Side-chain swaps in a minibinder for an archaeal protein adenylyltransferase

The target was a protein adenylyltransferase from Archaea.

Target sequence: MAEGARLPQGFRVIYDETRWRILDEKRQKARRVLRALTGLNAYVYGSVARGDVRRESDVDVIVLDQVPPYLAEMRLNMAGLRAYAKEIVQATPSYVPKAYIYLDPDLEVTVSFPLGRLRPREADFYTWGGKLDMAGLERGARVPGVNKELKLIVPTGDGHVEYPVSGHEAEVARLLGVDLGTVSERLRVLGRRREVGRTGTFIKVEVPPDEPLEEAIDRLARANEFFRRAVGL

Starting minibinder sequence: MTLEERSRALMEIVLAYLRELMAYLRDNPGDGHVRALALKLTKYMIMYYNAEVDKIFRNSPDKALAEELQQEFARRVKEILRAN

Backbone model:
Amino acid sequence: MAEGARLPQGFRVIYDETRWRILDEKRQKARRVLRALTGLNAYVYGSVARGDVRRESDVDVIVLDQVPPYLAEMRLNMAGLRAYAKEIVQATPSYVPKAYIYLDPDLEVTVSFPLGRLRPREADFYTWGGKLDMAGLERGARVPGVNKELKLIVPTGDGHVEYPVSGHEAEVARLLGVDLGTVSERLRVLGRRREVGRTGTFIKVEVPPDEPLEEAIDRLARANEFFRRAVGL
Amino acid sequence: MTLEERSRALMEIVLAYLRELMAYLRDNPGDGHVRALALKLTKYMIMYYNAEVDKIFRNSPDKALAEELQQEFARRVKEILRAN
Repeated sequence: MAEGARLPQGFRVIYDETRWRILDEKRQKARRVLRALTGLNAYVYGSVARGDVRRESDVDVIVLDQVPPYLAEMRLNMAGLRAYAKEIVQATPSYVPKAYIYLDPDLEVTVSFPLGRLRPREADFYTWGGKLDMAGLERGARVPGVNKELKLIVPTGDGHVEYPVSGHEAEVARLLGVDLGTVSERLRVLGRRREVGRTGTFIKVEVPPDEPLEEAIDRLARANEFFRRAVGL
Repeated sequence: MTLEERSRALMEIVLAYLRELMAYLRDNPGDGHVRALALKLTKYMIMYYNAEVDKIFRNSPDKALAEELQQEFARRVKEILRAN
């Protein structure tokens, strides 16, 4: 293995009892959602997968395959998981649109899925941030990944070691098993947010909780050629 | 696989989702929320199937077969709903 000369000396973080309790609580919520989505290539991702949670951290679940929206809604409802809010987001005209279903009033627990075919680089964003399936959750696993502060989080038995990503992109890509182009694109996106403090979103549309996502998708596809092409209509 | 074979394989997949929903409702007769939702879900299963068949047959001259498959799917959905 290429060794510490490629990554600087890491900063060790030891988790206290409060953080372990928060992680367990959020993982219980993630398990309930993943169980409802059995067979649909679903993962929890972000800090809940890596372990570096805070009290305000979201529980984010992604279905990485394109699924019919009715199937996702059916499975969640049969598990007693009701939508509080829904939205459709297309970050840029060239990215695949995603549906988001929020499962609580605090918008803590979210299920998302693509409305078209994810490109390999788009799927790699979840590997970059860290993702974990139901089997991994059952084993108590934590995965390495890069958080929103651009630190690579590498789990240890009692917490994690964090490393800066800037200046070490090739090493981070190698460790995470993602393409270097993905790392470069992700850094560009996150760096832009830090400099300007906002991100333009091409499409972001709220969907009433009782409105099937398919109605909103049809409306958007009629109104916007880039959206229509991205969802394959 | 032929276009018909692809379309029939998809038909069986979507009908399996409907059967899963109907089995849930039989096992949970008190779940009025899912029961009320079932008609909406069924409509979107039909819309989904119809759209996917249209895509499969997009460049085919055999539009009559596509329509037959869509009509057969709708009939089979109605039959499953009536049995429950």

All structures and binding outcomes described here were predicted by computation, and none was measured in an experiment.

1. With Tyr44→Met applied to the binder's second helix, predicted binding to the target was greatly reduced. The tyrosine had rested against the target's Tyr70, Pro212 and Glu214 and formed a hydrogen bond with its Glu215. Methionine has neither the ring nor the hydroxyl, but this candidate could not be placed reliably on the target, so the cause of the drop remained uncertain. The starting design was kept.

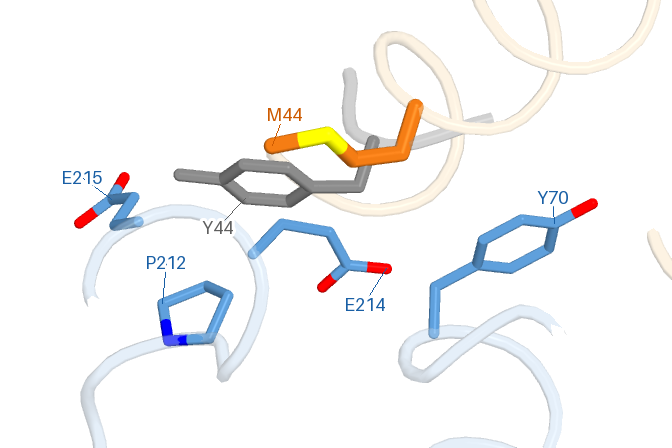
Tyr44→Met is shown with the old side chain in gray, the new one in orange, and target residues Tyr70, Pro212, Glu214 and Glu215 in blue. Throughout, dashed lines are the polar contacts of just the one model drawn; a bond that most other predictions lack is treated as absent in the text.

2. Introduced into the starting binder, Tyr48→Ala was a major setback for predicted binding. One turn further along the second helix, Tyr48 had lain against the target's Pro68 and Tyr70, both good partners for an aromatic ring. Alanine was probably too small to cover that surface, although no trustworthy model of the complex emerged to confirm this. The swap was dropped.

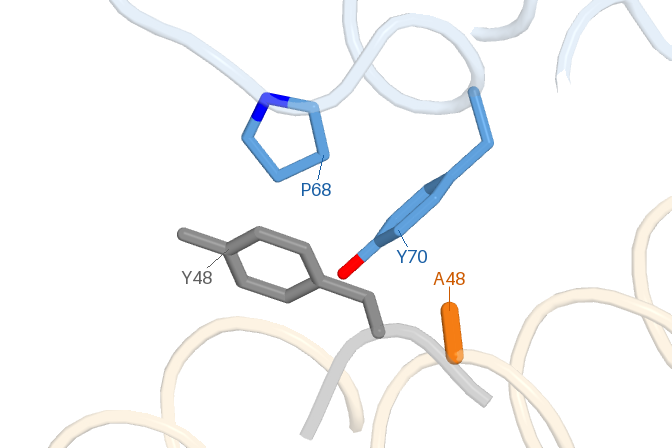
The binder's Tyr48→Ala swap is shown beside target residues Pro68 and Tyr70.

3. Leu21→Met in the binder's first helix was expected to lower affinity sharply relative to the start. Leucine had made a nonpolar contact with the target's Met74. Methionine is also nonpolar, only longer and more flexible, and with the binder's position left uncertain, there were no new contacts to explain so large an effect. The start remained the best design so far.

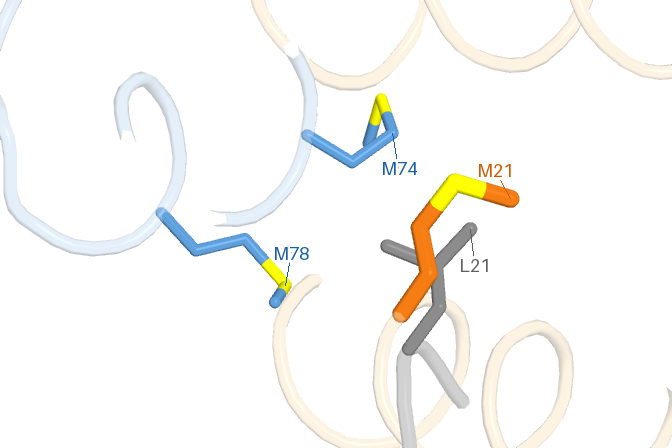
The binder's Leu21→Met swap is shown with target residues Met74 and Met78.

4. The modeled complex suggested that Tyr17→His tightened binding greatly compared with the start. On the first helix, the tyrosine had touched the target's Leu71. The smaller histidine kept that contact and also settled against the target's Tyr70, forming a hydrogen bond with it, while the binder's Glu20 gained a contact with the target's Met74. A compact ring with hydrogen-bonding nitrogens appeared to suit this spot, and the candidate became the best design so far.

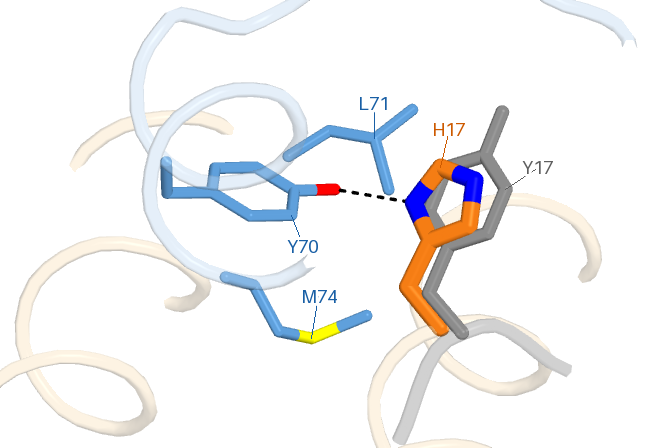
The binder's Tyr17→His swap is shown with target residues Tyr70, Leu71 and Met74.

5. With His33→Lys added to the His17 design, predicted binding was reduced. From the second helix, His33 had formed hydrogen bonds with the target's Asn77 and Arg82. Lysine still touched Arg82, but it lost those bonds and put a positive charge beside the positive arginine. Both the missing bonds and the repulsion may have contributed, and His33 was retained.

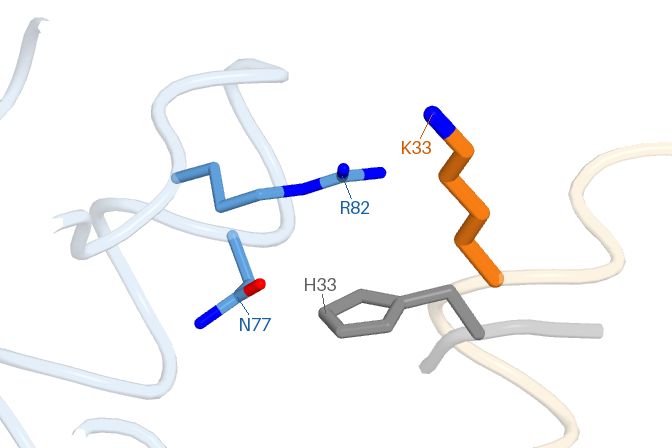
The binder's His33→Lys swap is shown near target residues Asn77 and Arg82.

6. Introduced into the first helix, Leu21→Glu was a setback for predicted binding. Glutamate kept leucine's contact with the target's Met74 and reached its Met78, and the binder's Val34 and Leu41 picked up contacts too. However, the binder's His17 lost its hydrogen bond and packing with the target's Tyr70, and its Glu20 parted from the target's Met74. A charged group among methionines may have been unfavorable enough to shift the helix. The swap was not kept.

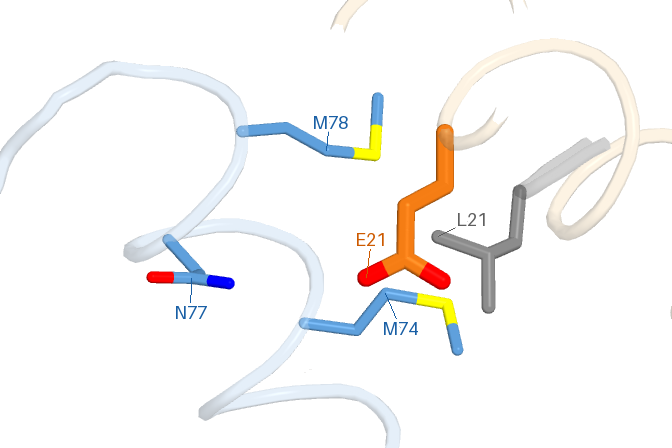
The binder's Leu21→Glu swap is shown with target residues Met74, Asn77 and Met78.

7. Tyr44→Ala in the binder was expected to raise affinity over the best design so far. Alanine gave up the tyrosine's hydrogen bond and packing with the target's Glu215 but stayed against its Pro212 and Glu214. Along the same binder helix, Leu37 now touched the target's Asp210, Lys40 formed a salt bridge with that aspartate, and Met47 reached the target's Asp218. A very small side chain may have let the helix settle closer, which the longer methionine might not have allowed, though that swap was tested before His17 was present. Ala44 was carried forward with His17.

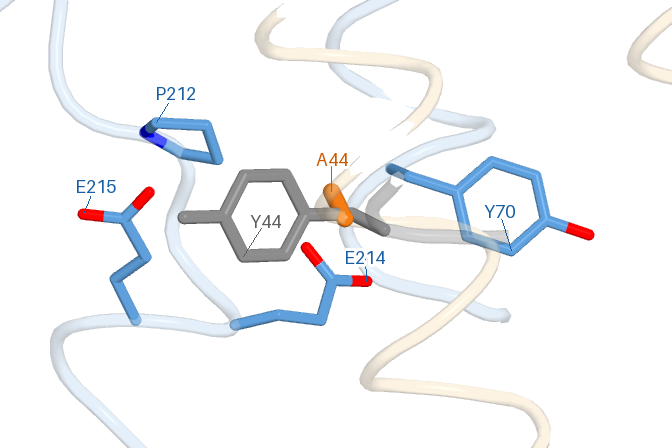
The binder's Tyr44→Ala swap is shown with target residues Tyr70, Pro212, Glu214 and Glu215.

8. The modeled complex suggested that Phe73→His left binding about the same as in the design carrying His17 and Ala44. This position lay on the binder's third helix, where neither side chain made lasting contact with the target, which probably explained the lack of effect. Phe73 stayed.

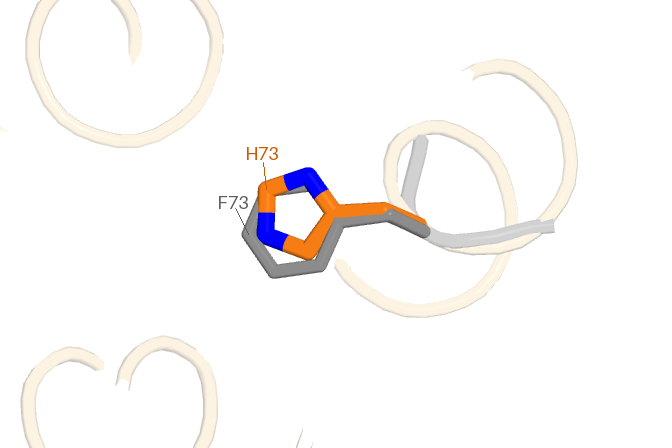
The binder's Phe73→His swap is shown with no target residue close enough to draw.

9. With Tyr48→Phe applied, predicted binding was maintained. Phenylalanine lay against the target's Pro68, Pro69 and Tyr70, just as tyrosine did in the best design so far. Together with the earlier loss on swapping to alanine, this suggested that the ring mattered here and the hydroxyl was dispensable. The swap offered no clear gain and was left out.

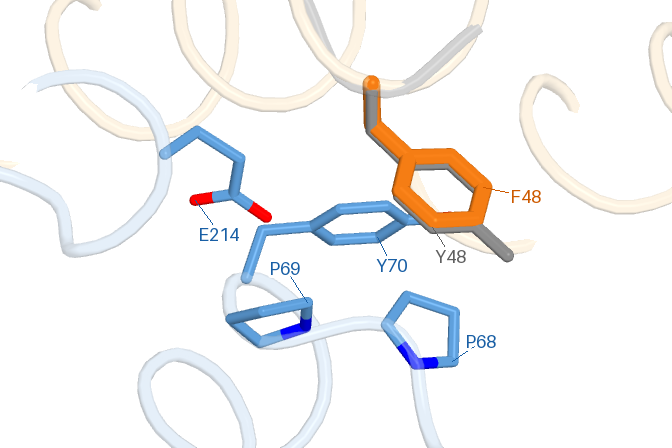
The binder's Tyr48→Phe swap is shown with target residues Pro68, Pro69, Tyr70 and Glu214.

10. Introduced into the binder that now carried His17 and Ala44, Leu21→Met was a neutral change for predicted binding. Methionine preserved the contact with the target's Met74 and extended to its Met78. The same swap had been very damaging in the starting design, so its effect depended on the rest of the binder, perhaps because the improved interface could better absorb a change in shape. Leu21 was kept.

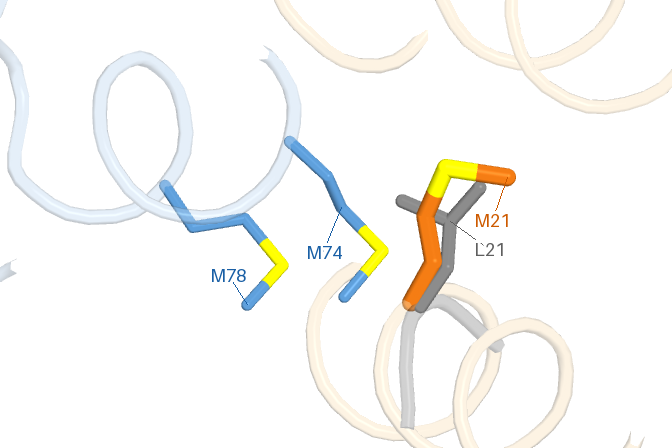
The binder's Leu21→Met swap is shown beside target residues Met74 and Met78.

11. Met47→Arg in the binder's second helix was expected to leave affinity intact. Like methionine, arginine touched the target's Glu214, Glu215 and Asp218, and it added a salt bridge to Asp218. It also came near the target's positively charged Arg222, while the binder's Lys43 lost its salt bridge to Glu215 and the binder's Tyr48 lost touch with the target's Pro69. The gains and losses plausibly canceled, and Met47 stayed.

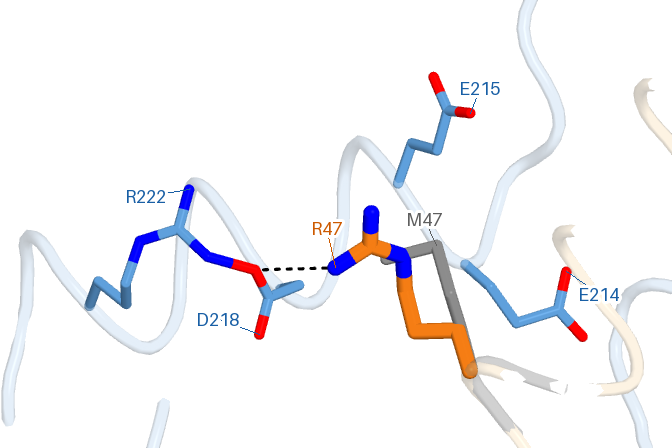
The binder's Met47→Arg swap is shown with target residues Glu214, Glu215, Asp218 and Arg222.

12. The modeled complex suggested that Asn59→Phe made little difference to binding. Neither residue held a steady contact with the target from this binder loop, so the added nonpolar ring apparently had nothing to grip. The best design so far was unchanged.

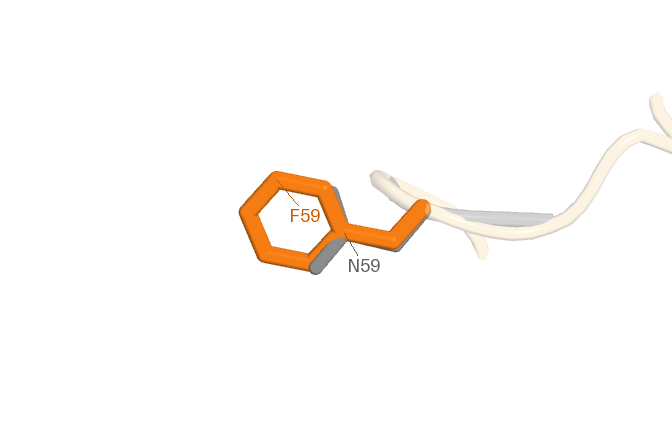
The binder's Asn59→Phe swap is shown with no target residue near enough to include.

13. With Arg6→Gln applied near the beginning of the first helix, predicted binding held steady. The swap removed a positive charge, but neither arginine nor glutamine consistently reached the target, so there was probably little to lose. It was not carried forward.

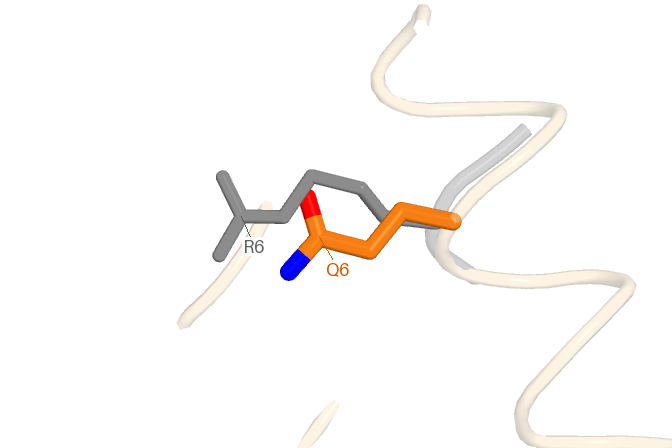
The binder's Arg6→Gln swap is shown without target residues, as none lay close enough.

14. Introduced into the second helix, Leu41→Arg was neutral for predicted binding. Leucine had touched the target's Met74. Arginine kept that contact and, on the same target helix, reached Tyr70, formed a salt bridge with Glu73 and made a hydrogen bond with Asn77. Meanwhile, the binder's His33 traded its hydrogen bond to Asn77 for simple packing, and the binder's Leu37 lost contact with that residue. The new interactions seemed to come at the expense of existing ones, and Leu41 was retained.

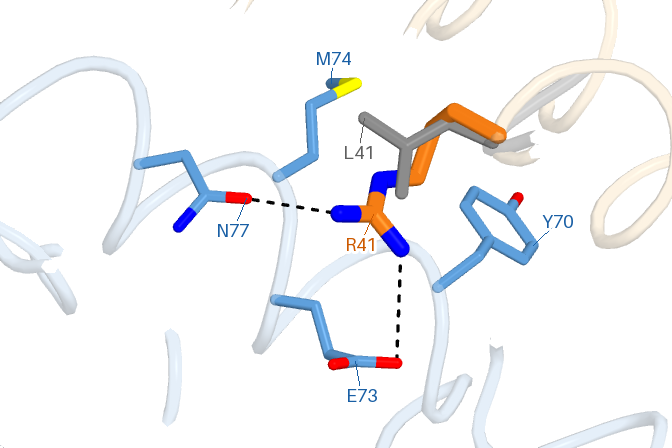
The binder's Leu41→Arg swap is shown with target residues Tyr70, Glu73, Met74 and Asn77.

15. Tyr24→Phe in the binder's first helix was expected to leave affinity about where it was. Removing the hydroxyl cost a hydrogen bond to the backbone of the target's Met78, but the ring still rested on that methionine. The bond therefore seemed to contribute little, perhaps because water could satisfy the same groups. Tyr24 stayed.

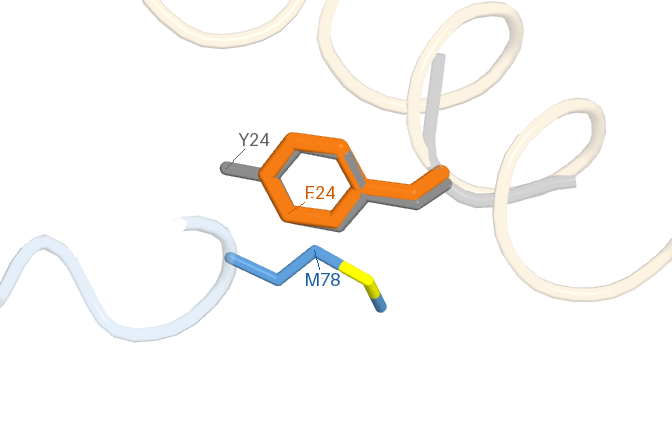
The binder's Tyr24→Phe swap is shown beside target residue Met78.

The best design overall was candidate 7, which combined Tyr17→His with Tyr44→Ala and was predicted to bind far better than the start.

Final sequence: MTLEERSRALMEIVLAHLRELMAYLRDNPGDGHVRALALKLTKAMIMYYNAEVDKIFRNSPDKALAEELQQEFARRVKEILRAN

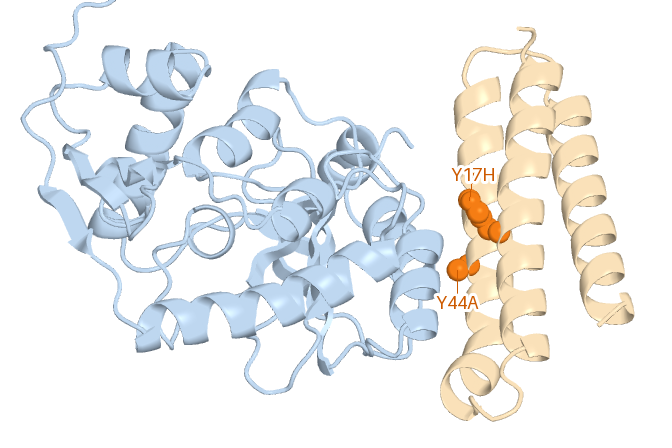
The whole final complex is shown with the target in pale blue, the binder in pale orange, and the side chains that differ from the start as orange spheres.

For this target, the predictions favored a binder whose first two helices covered the target's Tyr70, Leu71, Met74 and Met78 and reached its acidic stretch from Asp210 to Asp218. On the binder's first helix, they preferred histidine to tyrosine at position 17, where it could hydrogen-bond to the target's Tyr70. Leucine was the dependable choice at position 21, with methionine tolerated only in the improved design, and either tyrosine or phenylalanine served at position 24.

On the binder's second helix, the predictions favored a hydrogen-bonding histidine at position 33, a small alanine at 44 and an aromatic ring at 48, with Lys40 and Lys43 pairing with the target's Asp210 and Glu215. Arginine was tolerated at binder positions 41 and 47, but its new salt bridges brought no net predicted gain, and neither did the swaps away from the interface. The changes to avoid were an acidic residue at 21 among the target's methionines, a lysine at 33 beside the target's Arg82 and, at least in the starting design, methionine at 44 or loss of the ring at 48.